# Editing a minibinder against a nitrate reductase molybdenum cofactor assembly chaperone

The target is the nitrate reductase molybdenum cofactor assembly chaperone from Anaeromyxobacter.

Target sequence: MGGELYERLSELLEYPGPRVGERVAACIARLEARAPAARALREFERLLEGVPVGQLQESYTAAFDLDPSCSPHVGYRLLGPDSRRGTFLARLAARYRARGFSAGRELPDHLTVLLRFLAHAPDEPDRGELVGECLVPALSSLARELRRREHPYAPLAEAIQLVLEVDARGERAR

Starting binder sequence: MEDFDKMSIEELVEEAKELLERIMERGGYSKEDKEIYEDLFAAAEERAKKAGPDEYHVLRQLLEYVEVLREIMQ

Here is the predicted structure of the unmutated complex.
């Protein structure tokens, strides 16, 4: 159910390859047609039409790799350049290890890692806190900053924010 | 001691990740760990001066590890 969607969204937030348009379409297909997140992903899909992947890669790096205000690292977004981020990273790493989950090359607080973790551990006891207190605020601030810059990834960040908000509410409604 | 000058940016990321994981598992760092960090910092600075656009993404991964290590070791 939600795990496949989070895995697909994580792939979309990675450094883009030539098949990014195909991956957006596949992600849209996993959402209800009227869902606000599906509408946001269709906006992202339209923005990608006819754009060479090299141009999209330049846009990606300009924001996510070079501009701290667009950082995809949840700990950095919540805490800034603060020694408390190290404690946050250590706690995430311990949770990942306990679940047999690997962050790969990225730091434990990278959004793509956290989305993959949500897919890996759907029944994590403290999941609601991670989603509601960490991921939703981080995506809200990231999406706002990307929109301010008129960045082509703003609709994707908004879609992920919307999915996470539904997830946070779903624990109460389901 | 590893020769960081001959490593790719990807290899430097793996070195930085290994150092950070070791520090997090121990709950602290040794004098040798700090020396490795200083060498990683120097290598990252050198690569940042020469990086082309195609390298920015992997360079950023390296720089983020180095920044986290710096924050821990302050």

All structures and binding outcomes described here are computational predictions, and none comes from an assay.

## Step 1: Y56->N and E64->Q

The variant carrying Y56->N and E64->Q, both in binder helix 3, is predicted to be an equivalent binder, so the starting design remains the parent for further edits. Y56 packs against target T61 and L66, whereas asparagine only brushes target D65. Q64 stays against target H73 but gives up glutamate's contact with L107 and salt bridge to R85. Neither original side chain seems essential here.

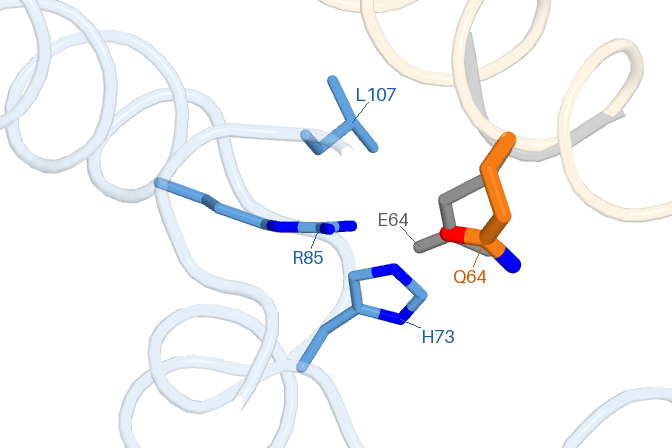
Binder edit E64->Q beside target H73, R85 and L107, with the old side chain gray, the new one orange and target residues blue. The close-ups each come from a single predicted structure, whose polar contacts are dashed; the description keeps to bonds found in a majority of the models.

## Step 2: M24->E and E25->Q

Taken together, M24->E and E25->Q in helix 1 appear to disfavor predicted binding, and are dropped. M24 lies against target L89 and A90, while glutamate reaches only A90. Q25 loses the salt bridge to target R97. Placing a charge on a nonpolar patch is a plausible cost, though the lost ion pair may also contribute.

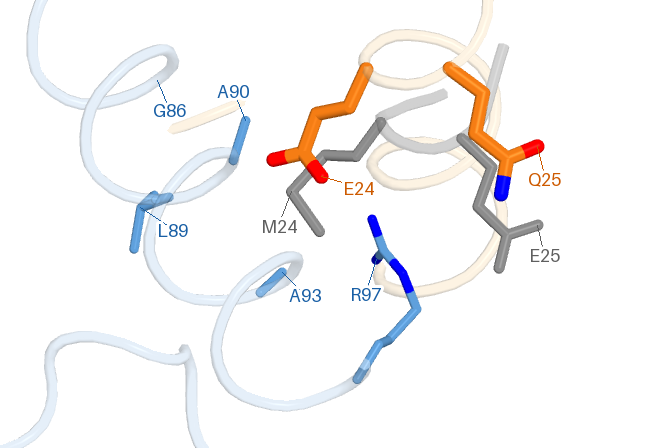
M24->E and E25->Q with target L89, A90, A93 and R97.

## Step 3: E64->L and V68->M

For E64->L with V68->M, predicted binding is sharply down, and the parent stands. L64 loses the bridge to target R85 and only grazes H73 and L107. M68 retains valine's contacts with target L89 and L107, but binder M24 loses L89, even as Q61 gains a hydrogen bond to target R105. Since step 1 tolerates losing the bridge, poor fit of either new side chain seems likelier.

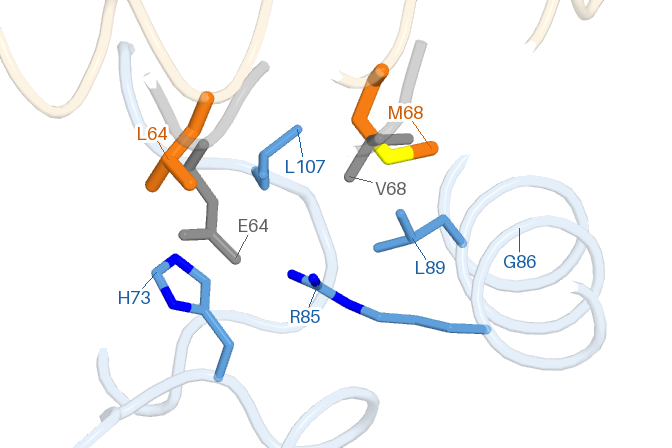
E64->L and V68->M among target H73, R85, L89 and L107.

## Step 4: Q61->I and Y65->H

Q61->I and Y65->H in helix 3 yield a predicted improvement, and this variant becomes the parent. I61 still rests on target R105 and E106, without glutamine's hydrogen bond to E106. H65 sits against target E106 and L107, giving up tyrosine's hydrogen bonds to the R105 and E106 backbone. Binder M24 also reaches target A93. A snugger fit to this target loop may outweigh the lost bonds, but the edits' shares are unknown.

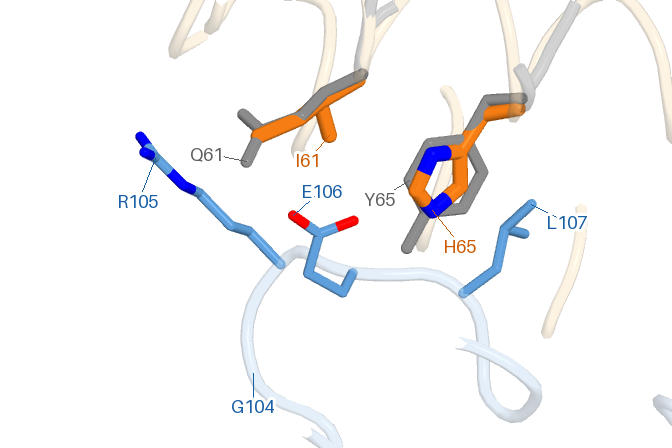
Q61->I and Y65->H against target R105, E106 and L107.

## Step 5: E64->D and I72->V

As a pair, E64->D and I72->V appear binding-neutral in the prediction, and are not kept. D64 exchanges the salt bridge with target R85 for a hydrogen bond to H73, and lies near the like-charged target E106. V72, late in helix 3, just touches target G86, where isoleucine has no stable contact. The bridge again looks dispensable.

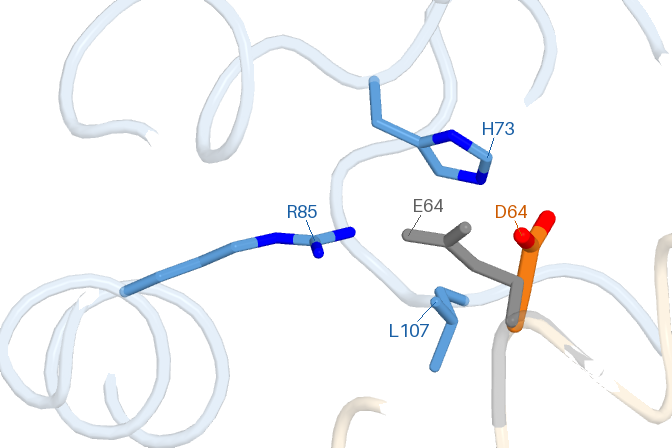
E64->D with target H73, R85 and L107.

## Step 6: M24->A and H57->R

With M24->A and H57->R, computed binding is down, and both are discarded. Alanine keeps target A90 but is too short for L89 and A93. In helix 3, H57 packs against target Y15, Y60 and D65 and hydrogen-bonds to D65, whereas arginine retains only Y15. Binder E10 gains a salt bridge to target R105, while E64 loses its own to R85. Reduced packing at either edited site could explain the decline.

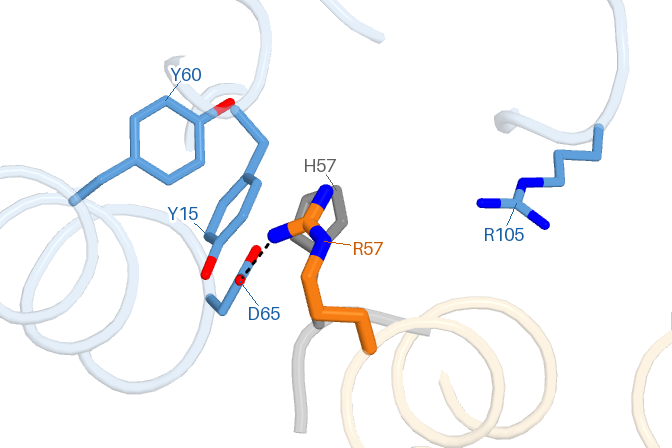
H57->R near target Y15, Y60, D65 and R105.

## Step 7: L20->Y and R60->H

The verdict on L20->Y with R60->H is a predicted impairment, leaving the parent unchanged. In helix 1, L20 skims target L107, while tyrosine packs on P108. H60, in helix 3, preserves arginine's packing and backbone hydrogen bond with target D65. However, binder M24 loses target L89 and A93, and E64 loses its bridge to R85, suggesting that the bulkier Y20 may disturb neighboring contacts.

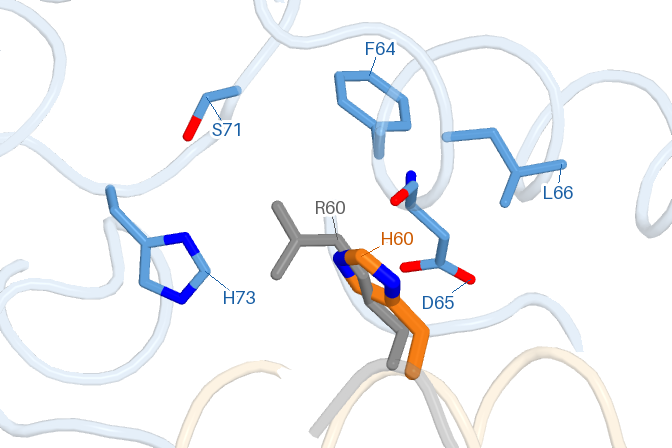
R60->H with target F64, D65, L66 and H73.

## Step 8: K17->E and E64->D

Together, K17->E and E64->D appear to weaken modelled binding, and are set aside. K17, in helix 1, hydrogen-bonds to the backbone of target G104; glutamate cannot donate that bond and lies against R105 instead. D64 again approaches target E106, and binder R60 trades its backbone bond for salt bridges to target D65 and E106. Because D64 is tolerated in step 5, suspicion falls mainly on E17.

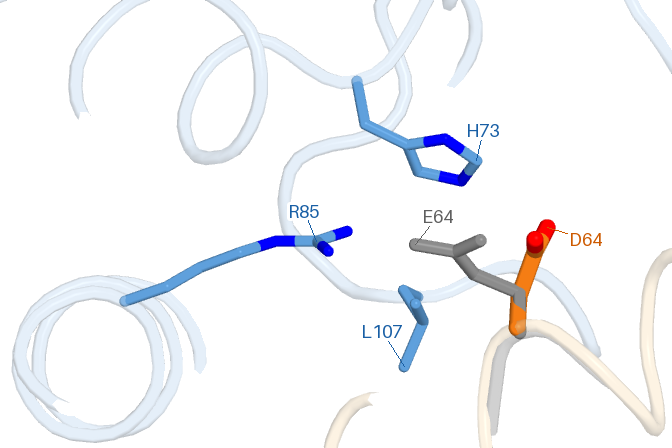
E64->D alongside target H73, R85 and L107.

## Step 9: L20->A and I61->E

The call for L20->A and I61->E is a steep fall in predicted binding, so neither is retained. The variant has no reliable bound arrangement from which to read contacts. In the parent, I61 lies on target R105 and E106, and a glutamate there might be repelled by E106. Shortening L20, which has little target contact, might instead loosen the binder's own packing.

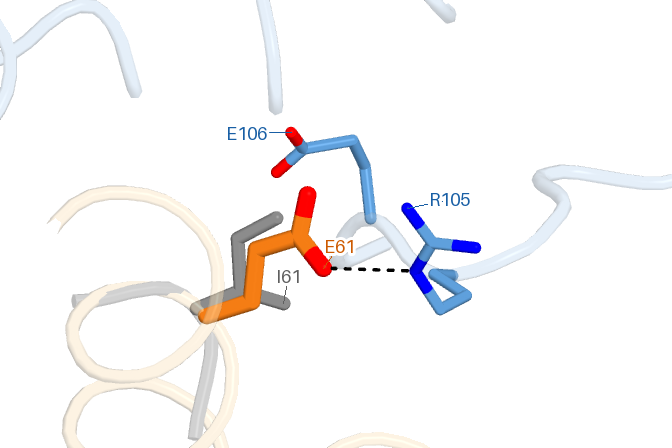
I61->E beside target R105 and E106.

## Step 10: E25->Q and H65->M

The E25->Q and H65->M variant is predicted to be a much poorer binder, and is rejected. Q25 only grazes target R97, against which glutamate packs. M65 keeps target L107 but loses E106, and binder V68 loses L107, while R60 switches to bridging target D65 and E106. A flexible methionine may brace this loop less well than a ring, although Q25 also features in the decline at step 2.

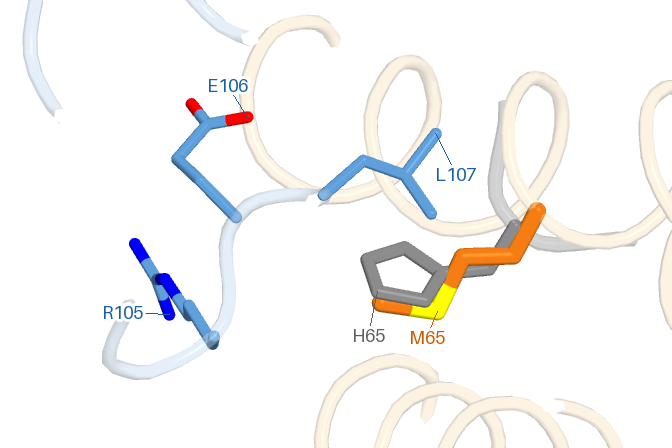
H65->M with target R105, E106 and L107.

## Step 11: L20->P and R60->T

In combination, L20->P and R60->T appear strongly unfavorable to predicted binding, and the parent stays. No trustworthy placement on the target emerges. Proline lacks the backbone hydrogen needed within a helix and probably distorts helix 1, while threonine may be too short to reproduce arginine's contacts with target D65.

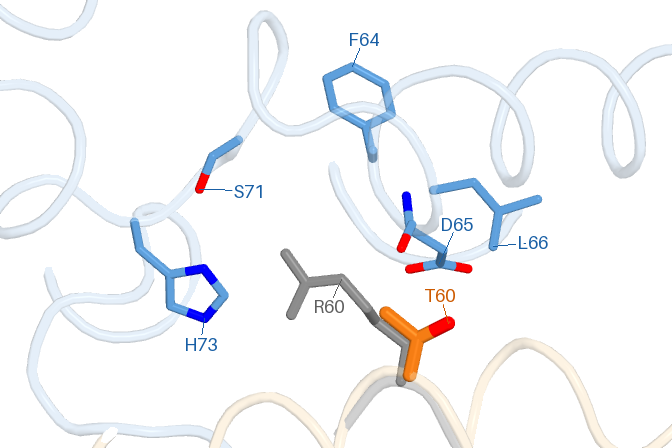
R60->T, laid onto the parent's pose, with target F64, D65, L66 and H73.

## Step 12: M24->L and E71->I

For M24->L and E71->I, predicted binding is up, and both pass into the new parent. Leucine covers the same target L89, A90 and A93 as methionine, with less flexibility to lose on binding. Near the end of helix 3, I71 keeps glutamate's contact with target P81 and adds S83. Better nonpolar packing at either site could account for the gain.

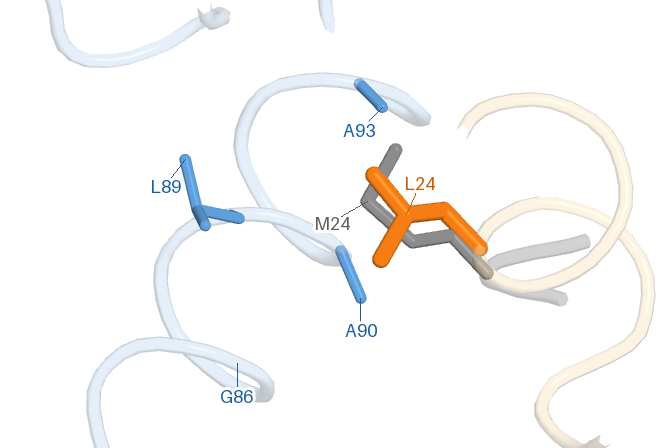
M24->L against target G86, L89, A90 and A93.

## Step 13: R60->K and I71->R

R60->K with I71->R is expected to give an equivalent binder, and is not carried forward. In this parent, R60 forms salt bridges with target D65 and E106; lysine instead packs on D65 and hydrogen-bonds to its backbone. R71 loses target S83 but adds a hydrogen bond to the P81 backbone. Both positions seem to accept alternative contacts, unless opposing effects cancel.

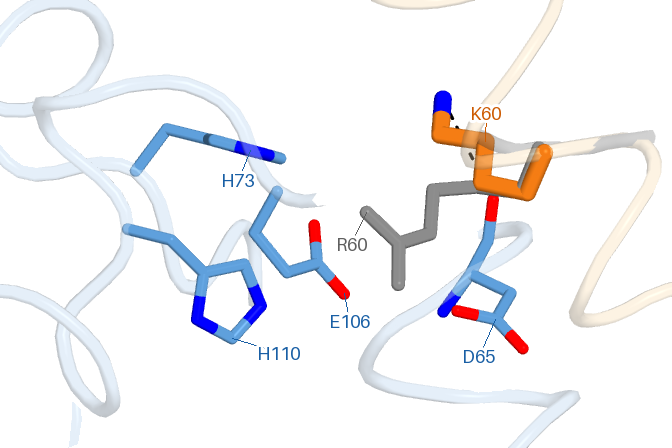
R60->K among target D65, H73, E106 and H110.

## Step 14: E25->R and I72->V

Taken together, E25->R and I72->V appear neutral for computed binding, so the parent is unchanged. R25 packs against target R97 as glutamate does, and V72 brushes target G86 as isoleucine does. Tolerance of a charge reversal suggests that attraction to R97 matters little in this parent.

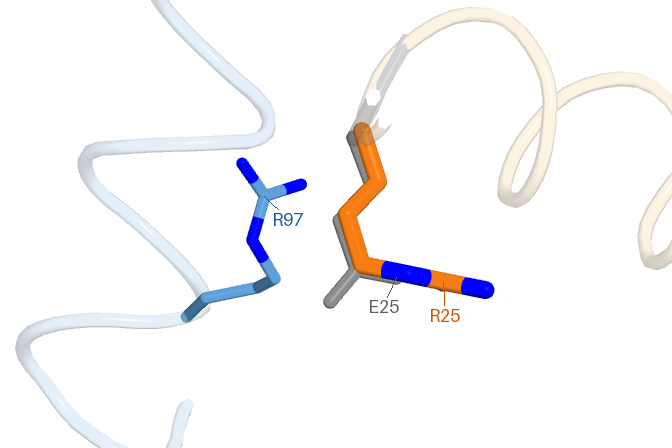
E25->R next to target R97.

## Step 15: K17->R and H57->Q

With K17->R and H57->Q, predicted binding is flat, and neither is adopted. R17 loses the hydrogen bond to the target G104 backbone and only skims G104 and R105. Q57 keeps target Y15 but loses Y60 and D65. The contacts do not explain why these losses cost so little. In hindsight, step 8 may reflect the charge at binder position 17, and step 6 the truncation at 24.

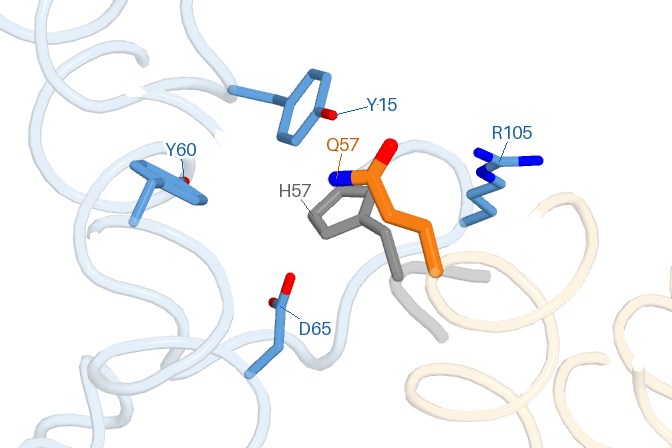
H57->Q near target Y15, Y60, D65 and R105.

## Step 16: H65->Y and V68->D

The variant with H65->Y and V68->D is predicted to be severely impaired, and is discarded. Y65 restores the starting design's hydrogen bonds to the backbone of target R105 and E106. D68 gains a salt bridge to target R85 and keeps L89, but loses L107. Stripping water from a carboxylate at this leucine-lined site is probably costly, though the return to tyrosine may share the blame.

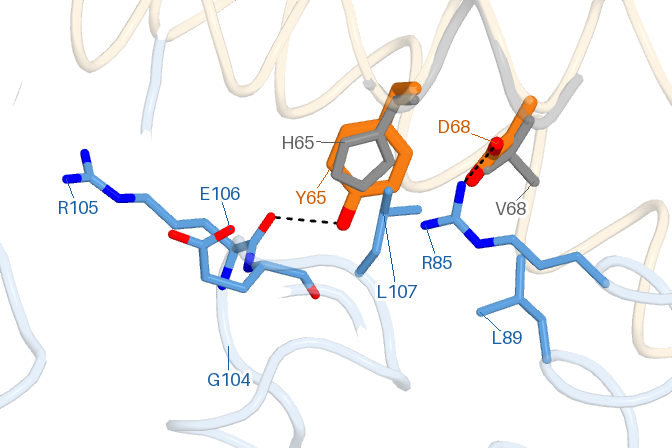
H65->Y and V68->D with target R85, L89, R105, E106 and L107.

## Step 17: P53->K and E64->S

Jointly, P53->K and E64->S appear to favor predicted binding, and the variant becomes the parent. Position 53, early in helix 3, makes no lasting target contact with either residue. E64, which in the outgoing parent packs on target H73 without bridging to R85, gives way to a serine that lightly touches H73 and L107. The contacts do not explain the gain; relieved crowding or a change in helix stability is possible.

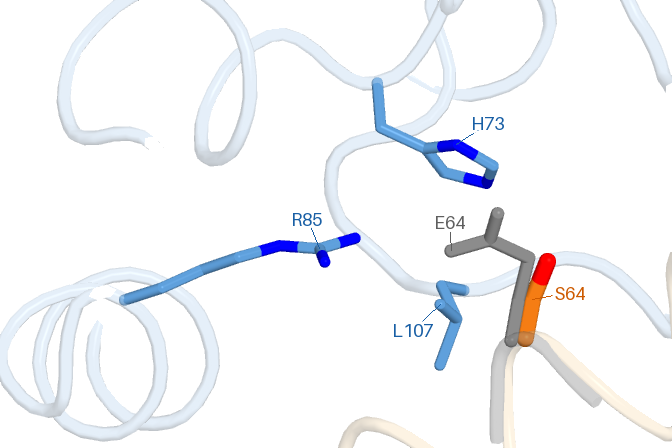
E64->S beside target H73, R85 and L107.

## Step 18: E10->D and D39->A

For E10->D and D39->A, the call is flat predicted binding, and the parent is retained. In helix 1, E10 grazes target R105, whereas D10 forms a salt bridge and, through its backbone, a hydrogen bond with it. Position 39 in helix 2 stays clear of the target, and binder S64 settles against target L107. Water may compete too well for the new polar contacts to help.

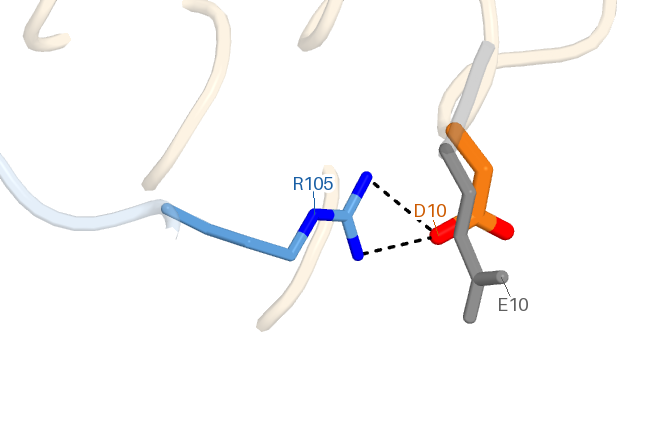
E10->D with target R105.

## The final design

The best design comes from step 17 and carries M24->L, P53->K, Q61->I, E64->S, Y65->H and E71->I. It is predicted to bind far better than the starting design, with a confidently modelled interface.

Final binder sequence: MEDFDKMSIEELVEEAKELLERILERGGYSKEDKEIYEDLFAAAEERAKKAGKDEYHVLRILLSHVEVLRIIMQ

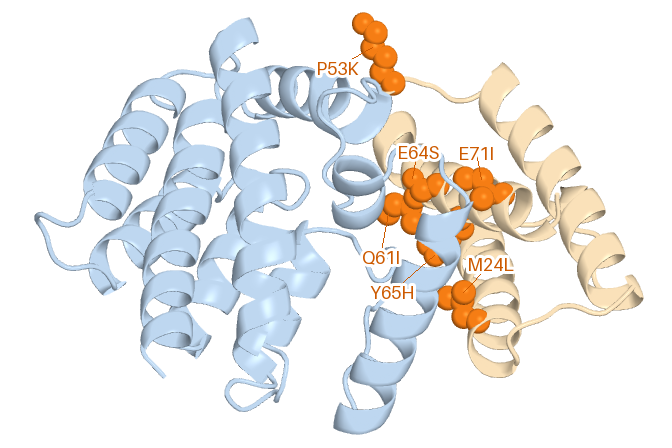
The final complex, with the target pale blue, the binder pale orange and side chains that differ from the start as orange spheres.

## What the target asks of a binder

Because the edits come in pairs, preferences at single positions remain inferences. The predictions favor close, largely nonpolar packing from helices 1 and 3: binder L24 on target L89 and A90, V68 between target L89 and L107, and I61 with the H65 ring along the target loop from R105 to L107. Binder position 64 does well with a small polar residue, and isoleucine suits 71, beside target S83, although arginine is tolerated there.

Around this core, the predictions favor a positive side chain at binder 17, near target G104, and at 60, near target D65. Binder Y56, H57 and E25 add contacts with target T61, the Y15, Y60 and D65 group, and R97, respectively, but each accepts some substitution.

The changes to avoid, each seen in a variant with poorer predicted binding, are acidic residues at binder 17, 24, 61 or 68, alanine at 24, methionine at 65, leucine at 64 combined with methionine at 68, and replacement of L20. An added salt bridge or hydrogen bond does not reliably improve the prediction, and is seldom worth a loss of packing.